# Designing a minibinder for a putative pre-16S rRNA nuclease

A site that mixes oily and charged side chains asks two things of a binder: cover the hydrophobic surface, and avoid stranding polar groups that were comfortable in water. That is the problem on this putative pre-16S rRNA nuclease from the Bacteroidota/Chlorobiota group, where the site spans helices, strand and loops. The sequence may represent one domain of the protein.

Target sequence: MVSKYLGIDYGLKRVGIAVSDEGKTISFSRTTFENDSNLFDKILNICREDLISKIIIGLPVKLNSEDTHITQSVKTFSAELKDFLNKQNIFPDFFFIDERYTSSLAQSYITESVKSKKKRKNKSLTDSISAQIILQDFLDREKNLTN

The starting minibinder has 94 residues: MSLFEFLDKREPDLSERVEKYLSEDEIEFLGKIYKEHPNDPEKILEELEKYAKRSKNIQFDQIQNIYRIARHRGRSPEKVFLYLVAALVEEEKQ

Co-folded model of the target and the binder:
Amino acid sequence: MVSKYLGIDYGLKRVGIAVSDEGKTISFSRTTFENDSNLFDKILNICREDLISKIIIGLPVKLNSEDTHITQSVKTFSAELKDFLNKQNIFPDFFFIDERYTSSLAQSYITESVKSKKKRKNKSLTDSISAQIILQDFLDREKNLTN
Amino acid sequence: MSLFEFLDKREPDLSERVEKYLSEDEIEFLGKIYKEHPNDPEKILEELEKYAKRSKNIQFDQIQNIYRIARHRGRSPEKVFLYLVAALVEEEKQ
Repeated sequence: MVSKYLGIDYGLKRVGIAVSDEGKTISFSRTTFENDSNLFDKILNICREDLISKIIIGLPVKLNSEDTHITQSVKTFSAELKDFLNKQNIFPDFFFIDERYTSSLAQSYITESVKSKKKRKNKSLTDSISAQIILQDFLDREKNLTN
Repeated sequence: MSLFEFLDKREPDLSERVEKYLSEDEIEFLGKIYKEHPNDPEKILEELEKYAKRSKNIQFDQIQNIYRIARHRGRSPEKVFLYLVAALVEEEKQ
């Protein structure tokens, strides 16, 4: 059994999810969860099902280098999730990726590929593609697949 | 260089997964595209789109997003091809 990586686009209302292939070459958008009291259990289920060994979380860093309320929420989420998984005897490594432009890039992909006007306005689709971009950036760095 | 010589040199693990999960028809298809369009990933993507329309298990939107990420990040044509091969393998594995 071969481990995979998990990508997370954390938001106050919704959490976008992506998972890598076994070769850790590419990422796939998976789903979007509501940010409610069931979130950690849903993430735990993915960690067990896909044998997640690394969790990569987008971190929205502002140009002025000061933390925002959302930046602090992401850091708090990461710490709480790590503690929760560790109590379940699951010990993935945690990493942050700069996501300043990820949401706009994800929306541009949806505009180019999704024909339905209703689907293009679906924020859940944007969140899962944002997670895909976050995870793909990490995979590329780790394998030295940059040009 | 043949498809498998290329894959073995660049990504041996992917080469093994190609042999495990892709049909002879898919391998021949990839080899032809690689030989005919080695520096034209947009053409490779077009051919993959045509192929995906005939397959029950291939979600082209995921493949297309992988291509877009690679193009936005300025990846070489060879690396884009590797990503597309990995995407096809993962779709066929499911």

Every structure and outcome here is computed, and no binding has been measured. Each candidate edits the template, meaning the best design so far, and is compared with it.

1. What does I66F do in the binder's helix 5? It ranks far worse and is dropped. Both isoleucine and phenylalanine pack against the target's loop residue I26, so the contacts do not explain the fall. The rigid ring may be too bulky here, while reaching no new partner.

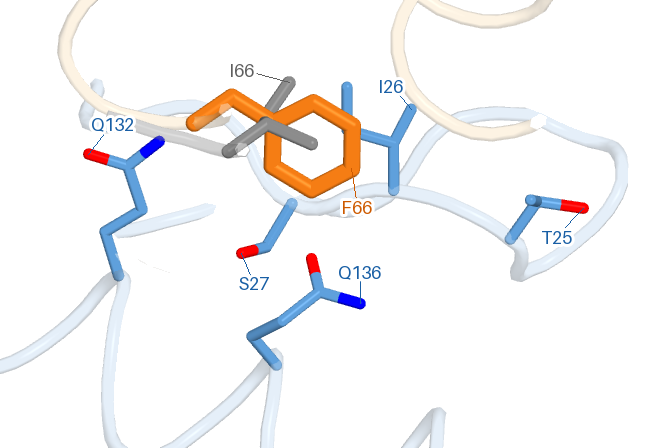
I66F beside target T25, I26, S27, Q132 and Q136, with the old side chain gray, the new one orange and target residues blue. These views use one predicted model apiece and draw its polar contacts as dashes; some don't hold up in repeat predictions, and the text doesn't count them.

2. How does K79Q, in helix 6, compare? It outperforms the template in silico and is carried forward. Glutamine rests against the target's L145 just as lysine did, while the binder's R75 loses its hydrogen bond to the L145 backbone and its packing on T146. Nothing there reveals a benefit, though a neutral side chain may sit more easily beside leucine.

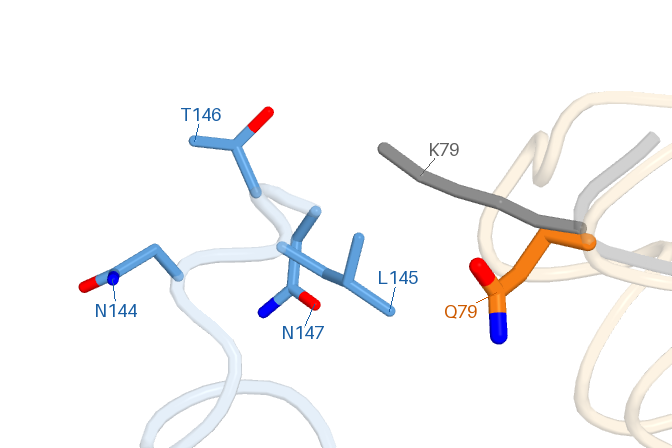
K79Q with target N144, L145, T146 and N147.

3. What happens when E11D shortens an acid in a binder loop? The candidate ranks worse, so E11 stays. The salt bridge to the target's K143 survives. Elsewhere, the binder's I69 slips off target Q132, and binder K93 gains packing on target E22. Perhaps the shorter acid keeps its partner only through a small, costly shift in pose.

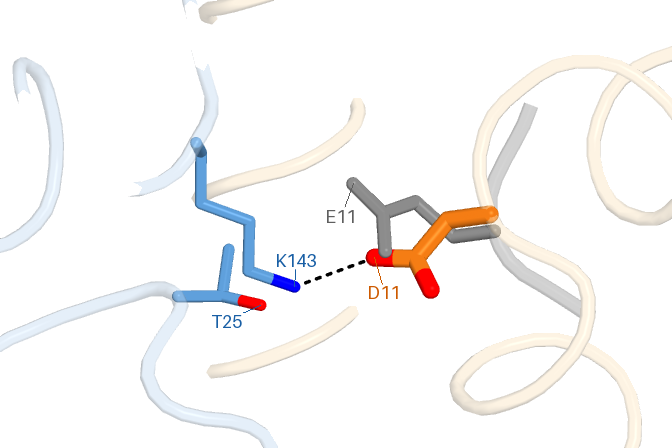
E11D with target T25 and K143.

4. How does position 66 respond to I66L? The ranking is about level, and the template stands. Isoleucine now touches the target's I26 and F28, whereas leucine touches I26 and Q136. The binder's Y83 also gains a hydrogen bond to Q136, but I69 and R75 give up contacts. The position seems to accept an aliphatic side chain of this size more readily than a ring.

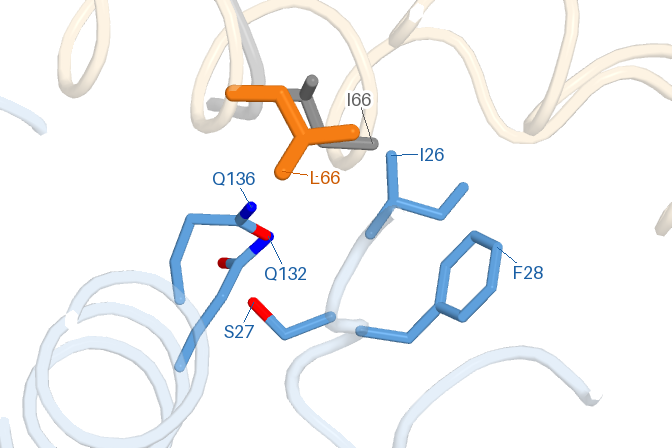
I66L with target I26, S27, F28, Q132 and Q136.

5. What comes of pairing R68Y in helix 5 with Y83N in helix 6? The pair underperforms in silico and is set aside. At 68, tyrosine still packs on the target's Y109 but replaces a salt bridge to E112 with a hydrogen bond. At 83, the smaller asparagine keeps target I26 while losing T25 and the hydrogen bond to D140. Either edit could be responsible.

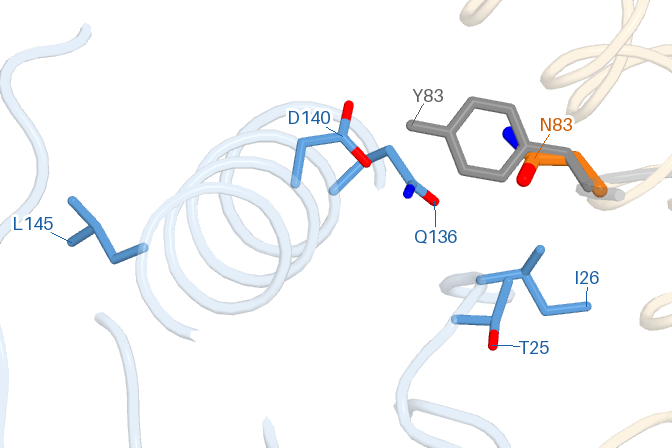
Y83N with target T25, I26, Q136, D140 and L145.

6. And Y83E on its own? This ranks far worse and is discarded. Glutamate likewise holds on to the target's I26 but loses T25 and D140. The binder's R73 gains a salt bridge to D140, while R71 loses one to target E112. Replacing a broad ring with a negative charge, near both hydrophobic I26 and acidic D140, is a plausible cause.

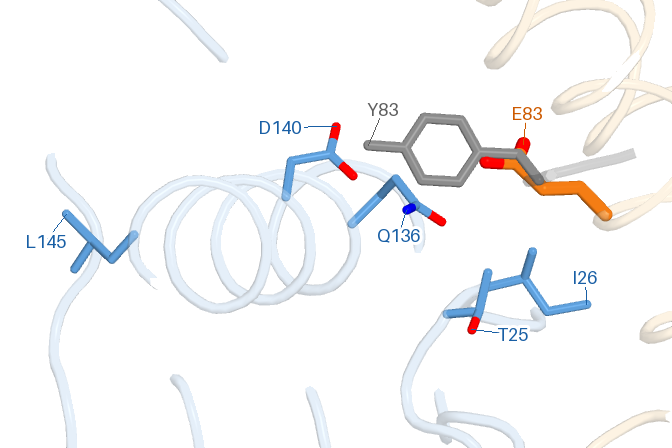
Y83E with target T25, I26, Q136, D140 and L145.

7. How do R68T and A86L fare together? They rank better, and both enter the template. Threonine packs on the target's Y109 and E112 without arginine's salt bridge. In helix 6, leucine meets target T25 and I26, as alanine did, with more hydrophobic surface to offer. The pose also adjusts: binder E11 leaves target K143 for T25, binder R17 loses its salt bridge to target D21, and binder E49 forms one with target K115. Fuller packing at 86 could help, but neither edit can be credited alone.

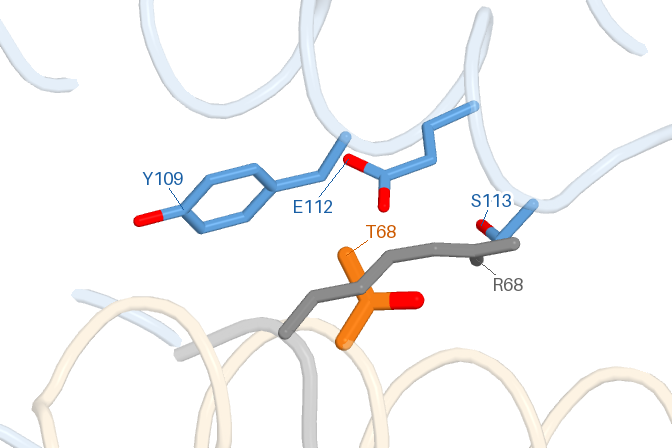
R68T with target Y109, E112 and S113.

8. What does Y83E do in this updated template? Again it ranks far worse, and tyrosine stays. Y83 has no hydrogen bond to the target's D140 in this template, so losing that bond cannot be the explanation. Glutamate once more retains I26 and lets go of T25, which points to lost ring packing, the added charge, or both.

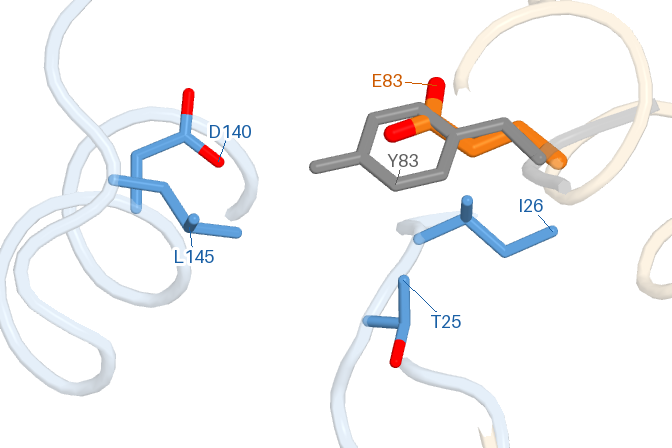
Y83E with target T25, I26, D140 and L145.

9. What about two loop edits, E11D and Q59D? The ranking hardly moves, and neither is kept. Aspartate at 11 gives up a hydrogen bond to the target's T25 but also escapes the like charge of D21, effects that may cancel. Position 59 has no lasting contact before or after. E11D may matter less now that its K143 salt bridge is gone, although the accompanying edit clouds the comparison.

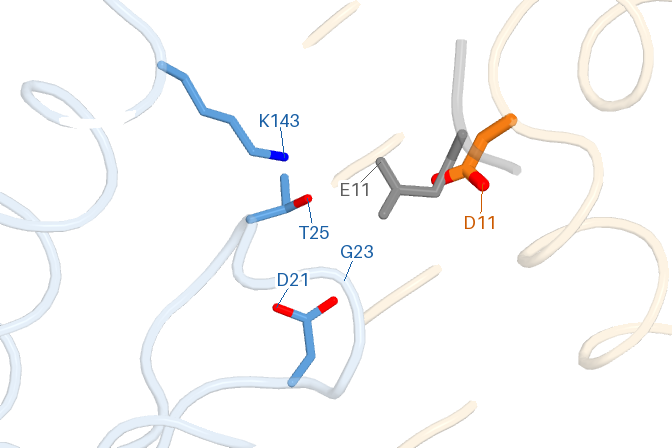
E11D with target D21, G23, T25 and K143.

10. Does E91M, in helix 6, change the ranking? The candidate outperforms the template in silico and replaces it. Glutamate had no steady partner, and methionine only grazes F28 on the target's strand. Meanwhile, binder N65 loses a hydrogen bond to target S113. So light a touch explains little, but removing a charge near an exposed aromatic ring may help.

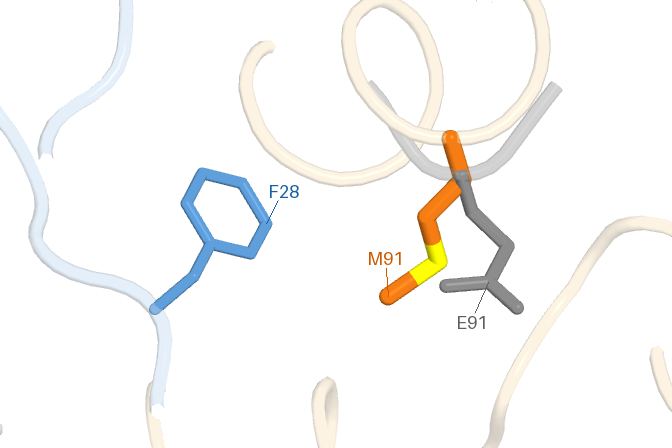
E91M with target F28.

11. What follows from Q62I in helix 5? It ranks far worse and is left behind. Glutamine packs on the target's F28 and hydrogen-bonds to Q132 and to S29, including its backbone. With isoleucine, no reliable pose emerges, so new contacts cannot be read. A branched hydrophobic group may fit poorly among these polar atoms.

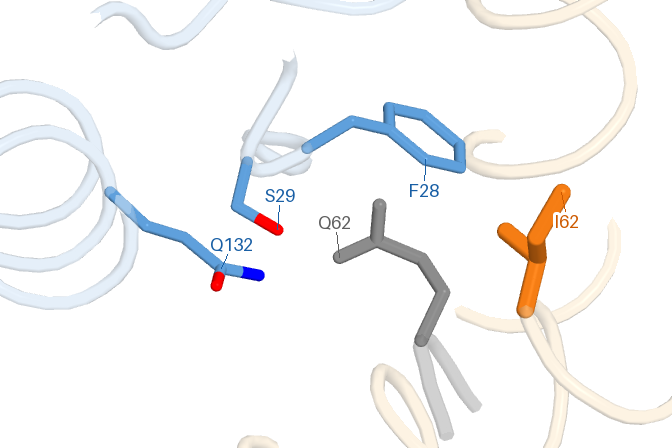
Q62I with target F28, S29 and Q132, the variant laid onto the earlier design's pose.

12. How does K93P play out near the binder's C-terminus? It underperforms in silico, so lysine remains. K93 forms a salt bridge with E22 in a target loop, whereas proline makes no stable contact. Proline also lacks the backbone NH that a helix uses, so the cost could come from the lost charge pair or a disturbed end of helix 6.

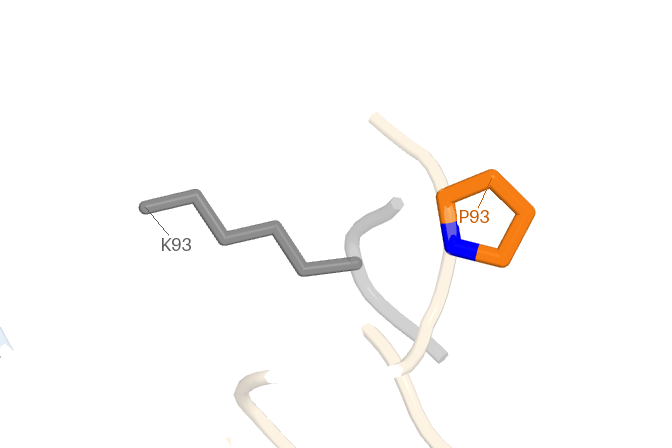
K93P, with the old binder laid onto the new pose and no target residue close enough to draw.

13. Where do A87N and M91I, both in helix 6, leave the design? The pair ranks far worse and is not adopted. In the template, A87 packs on the target's F28 and M91 brushes it, but the candidate's placement is too uncertain to interpret. Asparagine may crowd the ring with a polar group, or isoleucine may fit less well than flexible methionine. The two effects cannot be separated.

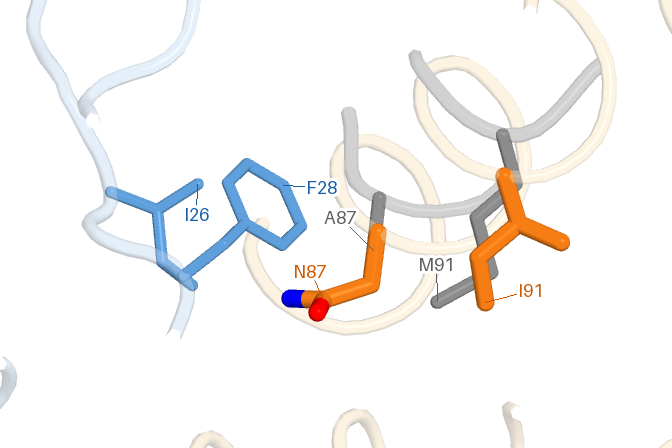
A87N and M91I with target I26 and F28.

14. What is the effect of I69N in helix 5? This candidate ranks worse, leaving the template unchanged. Isoleucine lies against the target's helical residues Y109, Q132, I133 and Q136, while asparagine keeps only Y109 and Q136. Binder Q62 also loses its hydrogen bond to Q132. An amide is probably a poor substitute for hydrocarbon against I133.

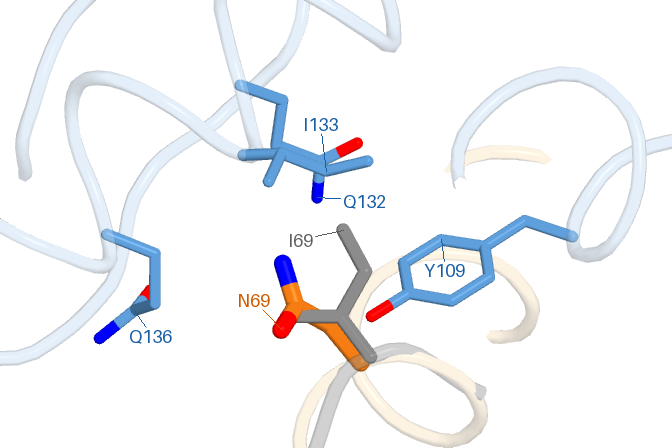
I69N with target Y109, Q132, I133 and Q136.

15. How does position 62 take Q62D? It ranks about the same, and glutamine is retained. Aspartate only skims the target's S29, giving up the F28 packing and the hydrogen bonds to S29 and Q132. Those contacts therefore look dispensable. The trouble with isoleucine more likely lay in its shape or hydrophobicity than in the bonds it could not make.

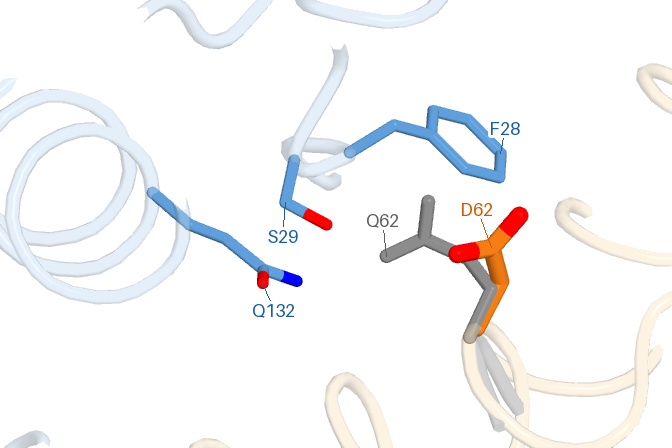
Q62D with target F28, S29 and Q132.

16. What does R73Y do in helix 5? It underperforms in silico, and arginine keeps its place. R73 packs along the target's Q136, D137 and D140 and forms salt bridges with both aspartates. Tyrosine makes only glancing contacts with these acids and with L105, I133, T146 and N147. Binder N65 gains hydrogen bonds to target Y109 and Q132, but these apparently cannot make up for the lost charge pairing, which includes binder D61 with target K119.

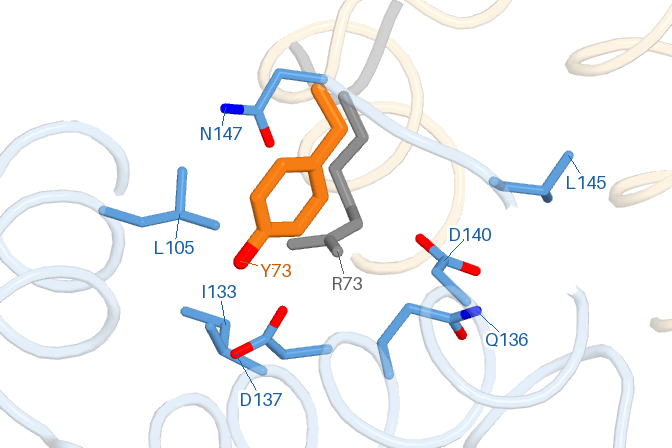
R73Y with target L105, I133, Q136, D137, D140, L145 and N147.

The best design overall is candidate 10, carrying R68T, K79Q, A86L and E91M. It ranks far better than the start, and its interface is predicted with confidence.

Final sequence: MSLFEFLDKREPDLSERVEKYLSEDEIEFLGKIYKEHPNDPEKILEELEKYAKRSKNIQFDQIQNIYTIARHRGRSPEQVFLYLVLALVEMEKQ

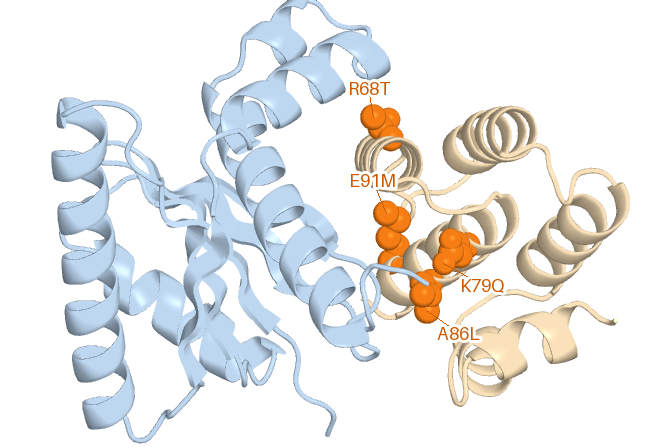
The final complex, with the target pale blue, the binder pale orange and side chains that differ from the start as orange spheres.

The predictions favor a binder that covers this target's hydrophobic patches with well-sized side chains from helices 5 and 6. Tyrosine at 83 and leucine at 86 lie over the target's T25 and I26, and isoleucine at 69 meets Y109 and I133. Around target F28, the favored design has isoleucine or leucine at 66, alanine at 87 and methionine at 91. The support for L86 and T68 comes only as a pair, and A87 is never tested alone.

Around that packing, the predictions favor arginine at 73 for the target's D137 and D140, and lysine at 93 for E22. Position 62 accepts polar glutamine or aspartate, and neutral glutamine is preferred to lysine at 79. The edits they most disfavor are phenylalanine at 66, glutamate at 83, isoleucine at 62, and A87N combined with M91I. Asparagine at 69, tyrosine at 73 and proline at 93 carry smaller but clear predicted costs.